# Substitutions in a minibinder against a Methylobacter DUF4398 protein

The target is a DUF4398 domain-containing protein from Methylobacter, possibly a single domain of it: MTHEYQPFKPFKALLLLSAVSMLGGCGGHPPIDKISAAEQALNQANLTEGDTYAPLEMRVAQDKLNQAKAAMNNEEYEKAAALADEASVNAELAAVKADSARTTNKLDGLKRSIDSLRHELGMKMQPSQQK

The starting design is a 67-residue minibinder: SNLSPREEIKATNEGNQAVADKVKPAFLKAVEEAKAKWDEMSGGEREYIQSKLDSYLAIIEEGKKPN

A model of the two together, with the target as the first chain:
């Protein structure tokens, strides 16, 4: 929301240079790339079943992303950037936790399958038997 | 509290690799036992055992990242 920080500006060239300086002096630019990255990280975490295996982290990431967008709408760009970074890292944590939970489930099942095969090898694969 | 999300990510990633390594000794033992009886197996038994061991190895190697 740019108000006309002076009601009328007769020297457009000078005002453009000053306006650019004032915008830079307000601490930067809208963090569009950081918000986009946070959205992508949440989508990736959802695709890896983050809602199932890391529901708390998914919620924290979504809440931080929503807060980042609200801060951006208020032109609080440093706050928006920090909140978007928080959303991204919590979405990444959700994806990593979902991966770990799936890995543990698979490895528990795998360990049981390996042990069952070893039992079969010890019993059913006797030299005198034909299958 | 005590761990930031970035620290939790690091710890979880290190743990994921370690979990895959915990099943490796059991798998290698199954391979040894299959090799010890290999020459006495029929062709069908060899195919069955080889298919199982290949499947288990694929799961072990996949444990780093889902596709």
């Amino acid at each position: 929301m740019t108000h006309e920080y002076q009601p009328f500006k007769p020297f457009k060239a000078l005002l453009l240079l000053s306006a650019v300086s004032m915008l830079g002096g307000c601490g930067g630019h809208p963090p569009i790339d950081k918000i986009s990255a946070a959205e992508q990280a949440l989508n990736q975490a959802n695709l890896t079943e983050g809602d199932t295996y890391a529901p708390l982290e998914m919620r924290v990431a979504q809440d931080k992303l929503n807060q980042a967008k609200a801060a951006m709408n208020n032109e609080e760009y440093e706050k928006a950037a920090a909140l978007a970074d928080e959303a991204s890292v919590n979405a990444e944590l959700a994806a990593v936790k979902a991966d770990s939970a799936r890995t543990t489930n698979k490895l528990d099942g795998l360990k049981r399958s390996i042990d069952s095969l070893r039992h079969e090898l010890g019993m059913k694969m006797q030299p005198s038997q034909q299958k | 509290s005590n761990l930031s999300p970035r620290e939790e990510i690091k710890a979880t990633n290190e743990g994921n690799q370690a979990v895959a390594d915990k099943v490796k000794p059991a798998f290698l033992k199954a391979v040894e036992e299959a090799k010890a009886k290999w020459d006495e197996m029929s062709g069908g038994e060899r195919e069955y055992i080889q298919s199982k061991l290949d499947s288990y190895l694929a799961i072990i190697e996949e444990g780093k990242k889902p596709n």

The site is a long helical stretch of the target, from Val89 to Met125. Hydrophobic side chains, including Leu93, Val96, Leu107, Leu110, Ile114 and Leu117, run along it among polar and charged ones. The binder's first helix follows most of this stretch, while its second meets the portion from Lys106 to Leu121. Residues numbered above 67 belong to the target, and the rest to the binder unless stated otherwise.

All structures and effects reported here come from computation, not measurement. Each round alters the running best, initially the starting design, and is compared with it.

## Round 1: M41E

In silico, the M41E variant's affinity falls far below that of the running best. Met41, in a binder loop, rests against the target's Met125, and the glutamate variant yields no reliable pose. A carboxylate is plausibly a poor partner for that nonpolar side chain, so Met41 stays.

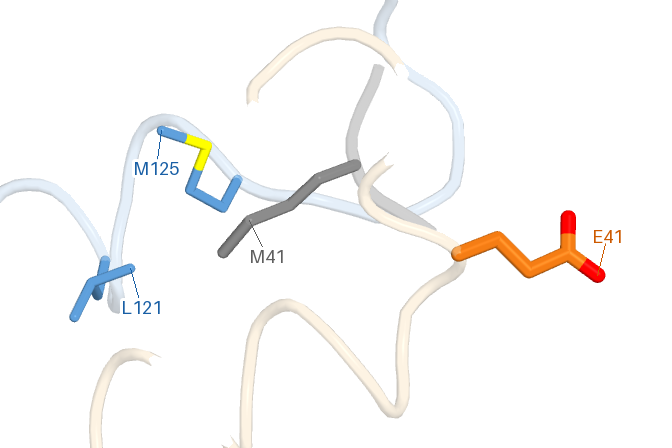
M41E laid onto the earlier pose near Leu121 and Met125, with the old side chain in gray, the new one in orange and target residues in blue. Here and below, any dashes link polar atoms that lie close in one sampled model; the text follows the consensus of the predictions, so the two can differ.

## Round 2: I9M

When I9M is modeled, the complex is strongly destabilized. Ile9, in the first helix, lies against the target's Glu92 and Leu93. Methionine is also hydrophobic, though longer and unbranched. The variant cannot be placed with confidence, so no contacts are available to explain the loss in this background, and it is set aside.

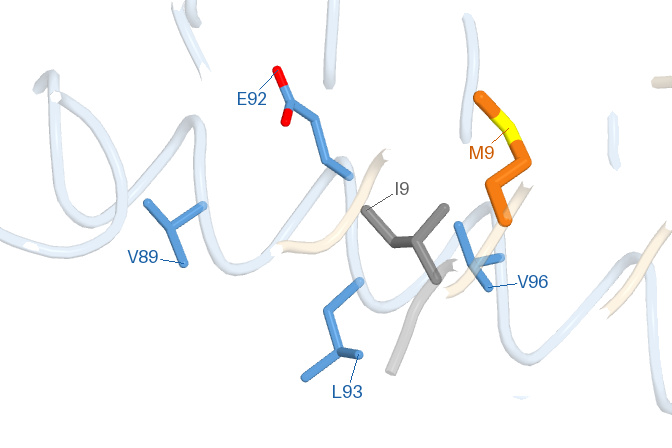
I9M with the target's Val89, Glu92, Leu93 and Val96.

## Round 3: I9L/I49V

Carrying I9L/I49V, the binder is predicted to attach much less firmly. Leucine moves the branch point of the side chain facing Glu92 and Leu93, while valine shortens the second-helix residue that meets Leu117 and Leu121. No dependable pose emerges, and the loss cannot be assigned to either substitution. Neither is kept.

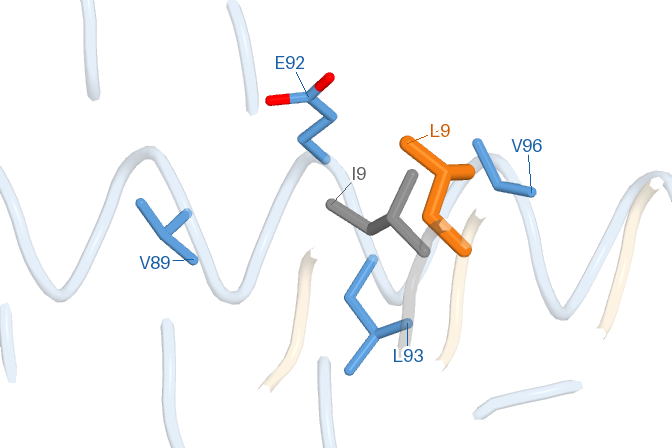
I9L with the target's Val89, Glu92, Leu93 and Val96.

## Round 4: I60V

With I60V, predicted binding worsens sharply. Ile60, in the second helix, contacts the target's Leu110, and valine is one carbon shorter. The variant's placement is uncertain, but the result suggests that this hydrophobic contact needs the reach of isoleucine. The starting design remains the running best.

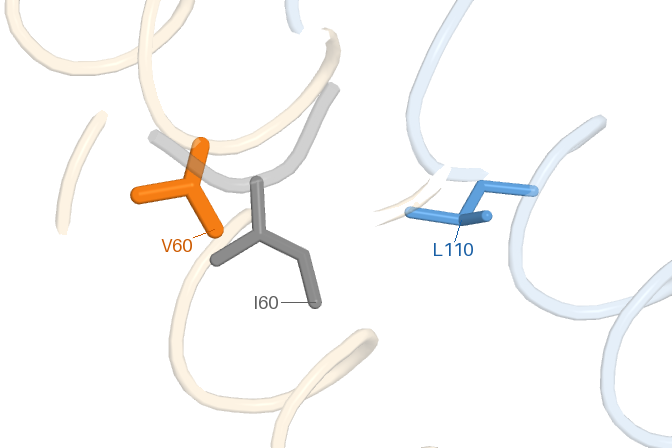
I60V laid onto the earlier pose beside the target's Leu110.

## Round 5: A26D

Carrying A26D, the modeled complex appears more stable than the running best. Ala26, in the first helix, merely rests against the target's Lys111, whereas aspartate forms a salt bridge with it. That attraction may outweigh the like charge of nearby Asp115.

Elsewhere, Ile59 gains contact with Lys106 and Asn67 with Asp99, while Val23 leaves Leu107 and Lys37 loses its hydrogen bond to the Leu121 backbone. A26D is carried forward.

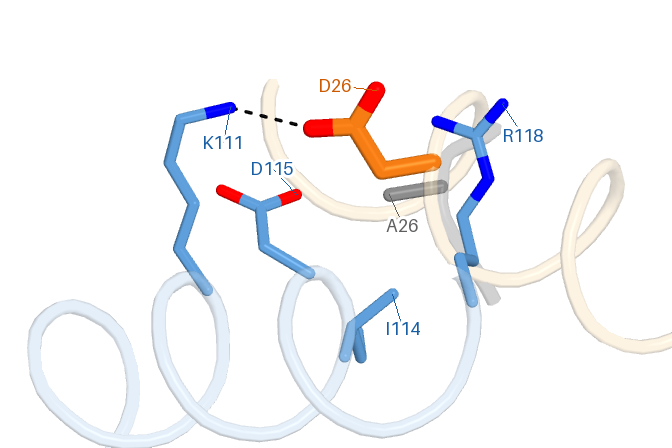
A26D with the target's Lys111, Ile114, Asp115 and Arg118.

## Round 6: E8D

The computed affinity of the E8D variant declines relative to the running best. Glu8, in the first helix, lies against Leu93 and forms a salt bridge with Lys97. Aspartate holds no persistent contact with the target, and the binder adopts another pose. Since the charge is unchanged, the missing methylene probably matters for reach. Glu8 is retained.

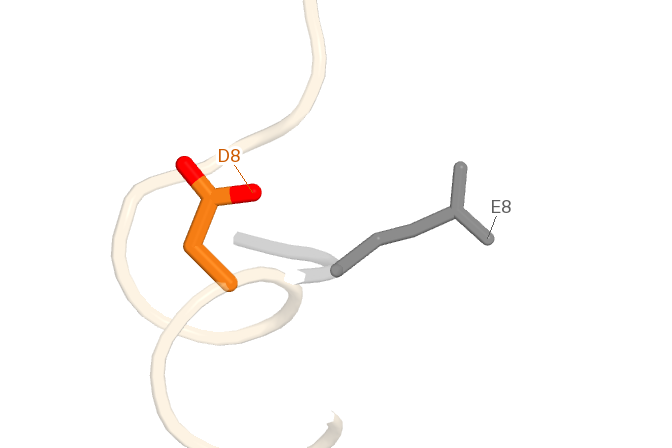
E8D, with the old binder laid onto the new pose and no target residue close enough to draw.

## Round 7: K52R/N67Q

When K52R/N67Q is modeled, the complex is stabilized. Lys52, in the second helix, only grazes Leu117. Arginine settles against that leucine, forms a salt bridge with Glu120 and donates a hydrogen bond to the Ser113 backbone, interactions suited to its long chain and broad guanidinium group. Tyr48, meanwhile, loses its hydrogen bond to Glu120.

At the binder's C-terminus, glutamine gives up the hydrogen bond from Asn67 to Asp99 but lies against both Asp99 and Val96. Either substitution could account for the gain, and both enter the running best.

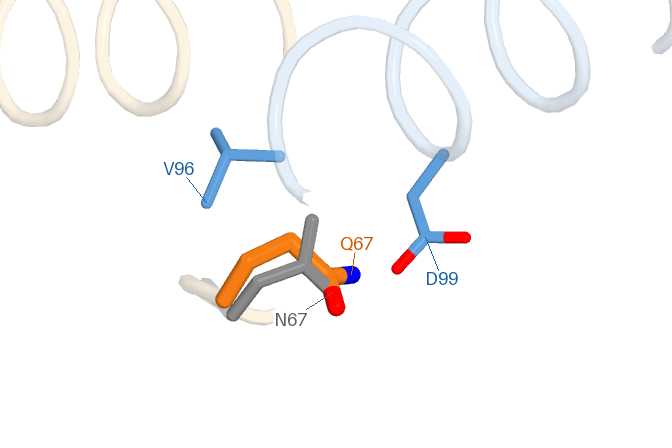
N67Q with the target's Val96 and Asp99.

## Round 8: A30D

Carrying A30D, the binder is expected to attach far less firmly. Ala30, in the first helix, sits against Arg118. Despite its complementary charge, aspartate makes no lasting target contact, and the pose changes. The position may be too closely packed for a larger, charged group, so alanine stays.

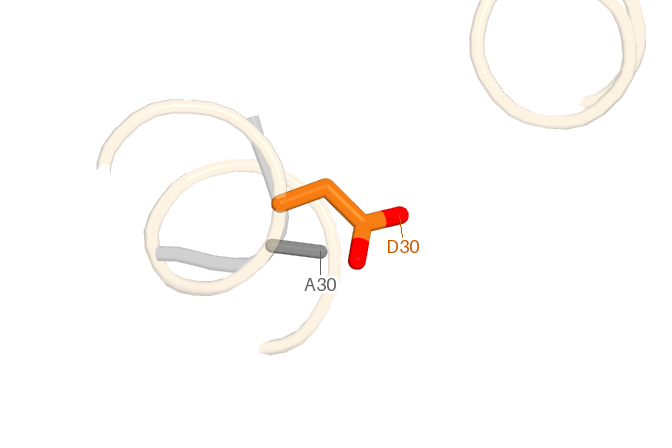
A30D, with the old binder laid onto the new pose and no target residue close enough to draw.

## Round 9: R6Q/A20F

For R6Q/A20F, predicted binding worsens. Both positions lie in the first helix. Glutamine keeps the contact of Arg6 with Val89 but cannot reproduce its salt bridge with Glu92. Phenylalanine, for all its bulk, only brushes Leu107, against which Ala20 sits closely. Ile9 and Gln67 also lose contact with Val96. The lost charge pair, an ill-fitting ring or both could be responsible, and neither substitution is adopted.

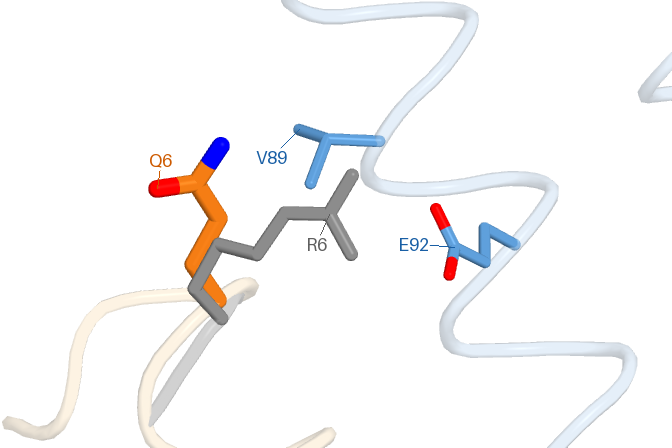
R6Q with the target's Val89 and Glu92.

## Round 10: L57K

With L57K, the computed complex appears more stable than the running best. Neither leucine nor lysine at this position in the binder's second helix touches the target consistently, so the contacts do not explain the gain. L57K joins the running best.

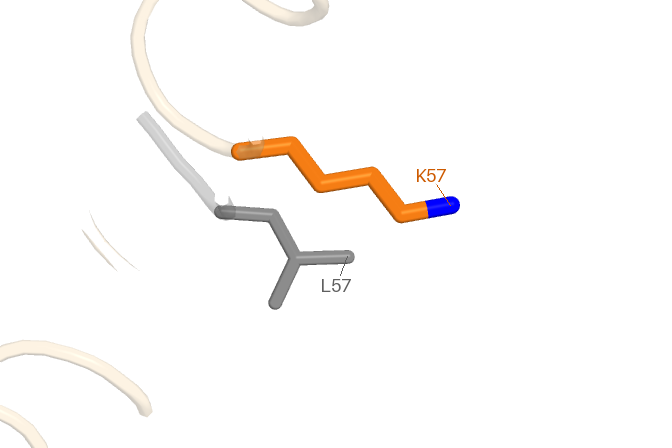
L57K, with no target residue close enough to draw.

## Round 11: N16Q

In silico, the N16Q variant's affinity improves over the running best. Asn16, in the first helix, lies against Ser100 and hydrogen-bonds to it. Glutamine preserves both interactions and also reaches Thr103, so a longer amide seems to suit this polar patch.

Glu62 gains a hydrogen bond to Thr103, and Thr12 comes against Lys97. The gain comes even though Arg52 loses its bond to the Ser113 backbone and Glu8 approaches the like charge of the target's Glu57. N16Q is carried forward.

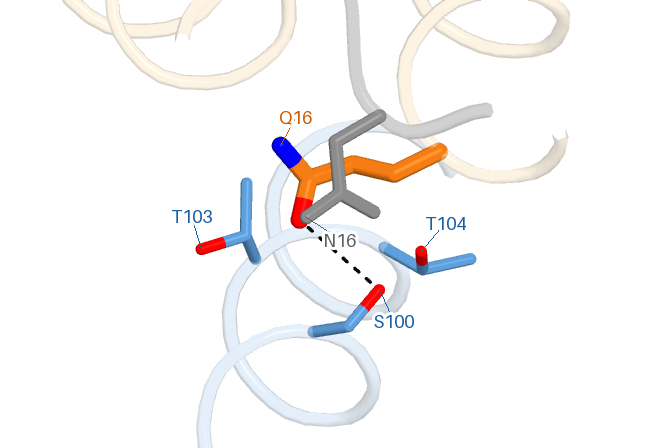
N16Q with the target's Ser100, Thr103 and Thr104.

## Round 12: I9V

When I9V is modeled, the complex is destabilized. In the running best, Ile9 spans Glu92, Leu93 and Val96, but valine touches only Val96. The shorter side chain apparently leaves part of this patch uncovered, and isoleucine is kept.

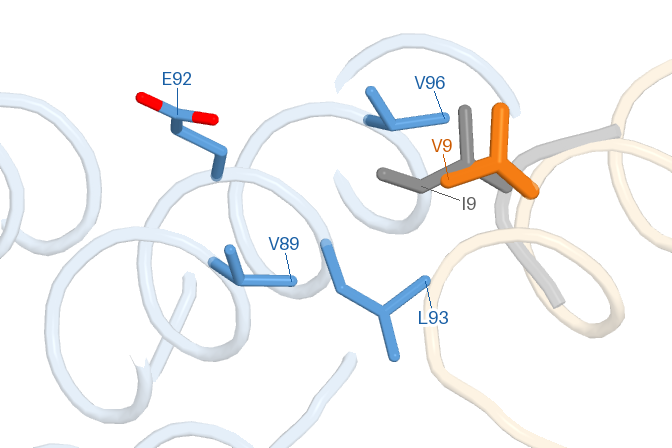
I9V with the target's Val89, Glu92, Leu93 and Val96.

## Round 13: E45Y

Carrying E45Y, the binder is predicted to attach about as firmly as before. Glu45, in the second helix, forms a salt bridge with Lys124. Tyrosine instead hydrogen-bonds to Glu120 and lies against Met125 and Gln129. Lys37 loses contact with Met125 but bonds to the Met123 backbone, and the backbone at Asp39 and Glu40 bonds to Lys131. These gains and losses may roughly cancel, and the running best is unchanged.

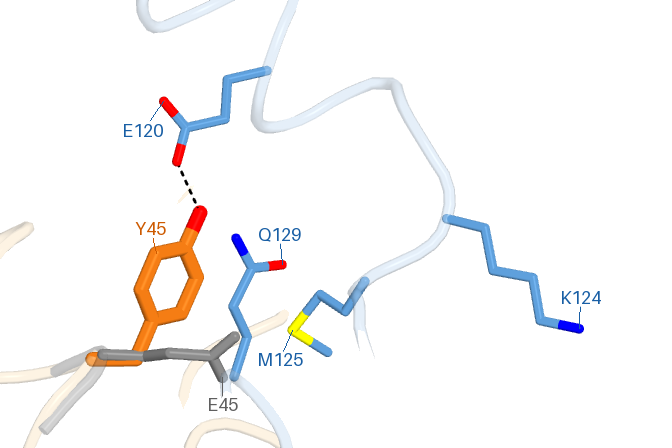
E45Y with the target's Glu120, Lys124, Met125 and Gln129.

## Round 14: V23Q/Y48F

Predicted binding worsens greatly with V23Q/Y48F. Val23, in the first helix, sits against Leu110 and Lys111, whereas glutamine only skims Thr104, Leu107 and Asp108. In the second helix, Tyr48 has a marginal contact with Glu120, and phenylalanine lies against Ser113 and Leu117 instead.

The pose shifts, bringing Phe27 onto Leu110 and Lys111 and taking Val19 and Ala20 off Leu107. A polar amide facing the hydrophobic strip is a plausible cause, but its effect is not isolated. Both substitutions are dropped.

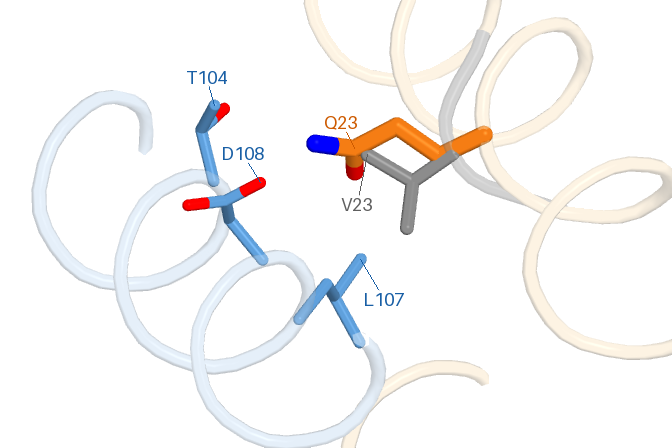
V23Q with the target's Thr104, Leu107 and Asp108, the old binder laid onto the new pose.

## Round 15: K29Y

Carrying K29Y, the modeled complex appears about as stable as the running best. Lys29, in the first helix, lies against Arg118 despite their like charges. Tyrosine keeps the contact and removes the charge, which suggests that the repulsion costs little here. Lys29 remains.

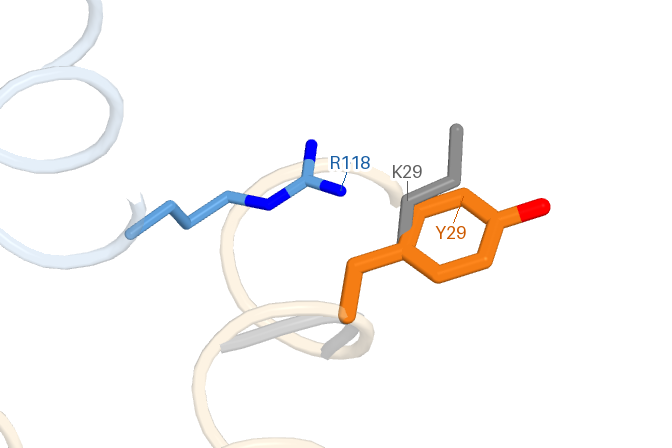
K29Y with the target's Arg118.

## Round 16: E62D

The computed affinity of the E62D variant is on par with the running best. Glu62, in the second helix, hydrogen-bonds to Thr103 and forms a salt bridge with Lys106, while aspartate retains only a light touch on Thr103. Those polar interactions evidently add little, perhaps because water competes for them. The substitution is not adopted.

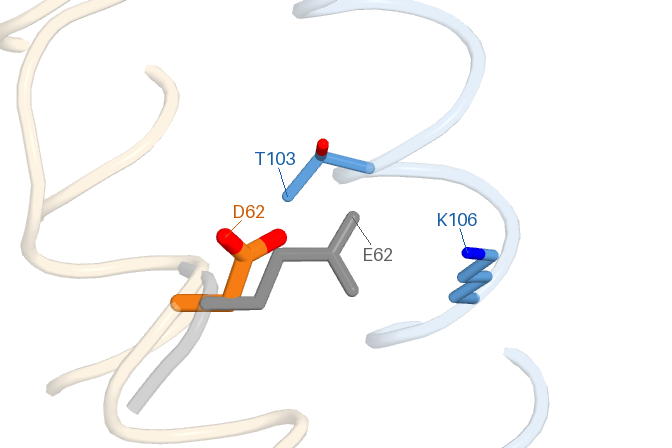
E62D with the target's Thr103 and Lys106.

## Round 17: L53K

When L53K is modeled, the complex is severely destabilized. Leu53, in the second helix, meets the target's Leu117, but lysine finds no stable partner. Ile9 also loses Val96 and Val19 loses Leu107, and new contacts from Phe27, Met41 and Tyr48 to target leucines do not compensate. Replacing a leucine pairing with a charged group probably unsettles the hydrophobic interface, so Leu53 stays.

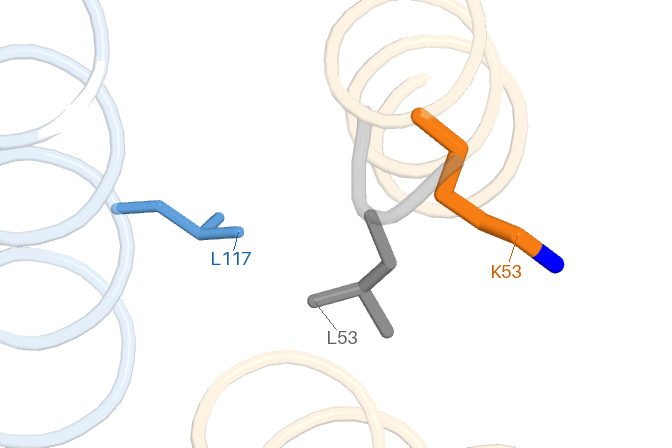
L53K with the target's Leu117.

## Round 18: I9M

Carrying I9M, the binder is now expected to attach with about equal firmness. Methionine keeps the contacts of Ile9 with Glu92, Leu93 and Val96 and extends to Val89, while Tyr56 gains a hydrogen bond to the Ser113 backbone. The same substitution carries a large predicted penalty in round 2, so its effect depends on the background; the intervening gains may make the interface more tolerant. The running best keeps Ile9.

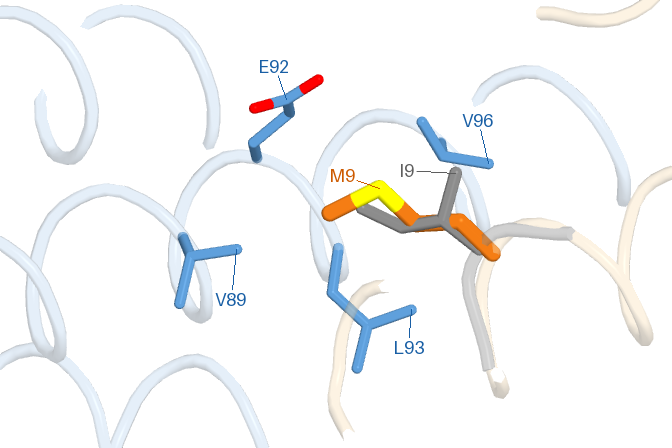
I9M with the target's Val89, Glu92, Leu93 and Val96.

## The resulting design

The best design overall carries N16Q/A26D/K52R/L57K/N67Q: SNLSPREEIKATNEGQQAVADKVKPDFLKAVEEAKAKWDEMSGGEREYIQSRLDSYKAIIEEGKKPQ

Its interface is modeled with confidence, and its predicted binding is far better than that of the starting design.

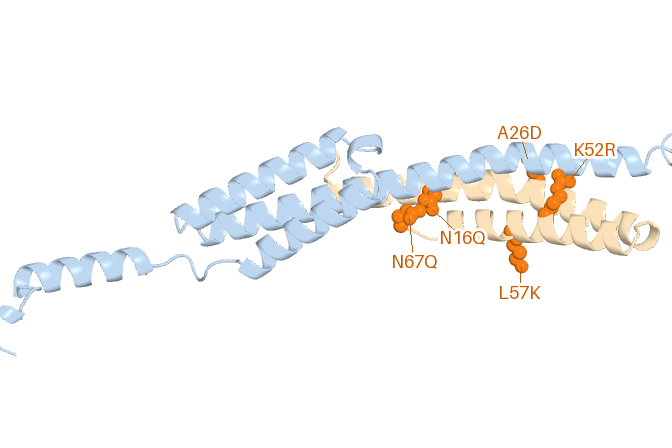
The whole final complex, with the target in pale blue, the binder in pale orange and side chains that differ from the start as orange spheres.

## What the target wants from a binder

The predictions favor a close hydrophobic fit along the target helix. Ile9 covers Leu93 and Val96, Val19 and Ala20 meet Leu107, Val23 and Ile60 meet Leu110, and Leu53 meets Leu117, with Tyr56 spanning Leu110 to Leu117. Single substitutions argue against shortening Ile9 or Ile60 and against putting charge in place of Ala30, Met41 or Leu53. Methionine at position 9 is tolerated only in the improved background.

Around this strip, the predictions favor polar side chains with enough reach: glutamate at 8 for Lys97, glutamine at 16 for Ser100 and Thr103, and, tested only together, arginine at 52 for Glu120 with glutamine at 67 near Asp99. Aspartate is favored at 26, although its salt bridge to Lys111 does not persist in the final model, and lysine at 57, for reasons the contacts do not reveal. Positions 29, 45 and 62 accept the alternatives tried with little predicted change. A nearby opposite charge is not enough to justify a substitution, and the predictions favor charged groups only where they leave the close packing intact.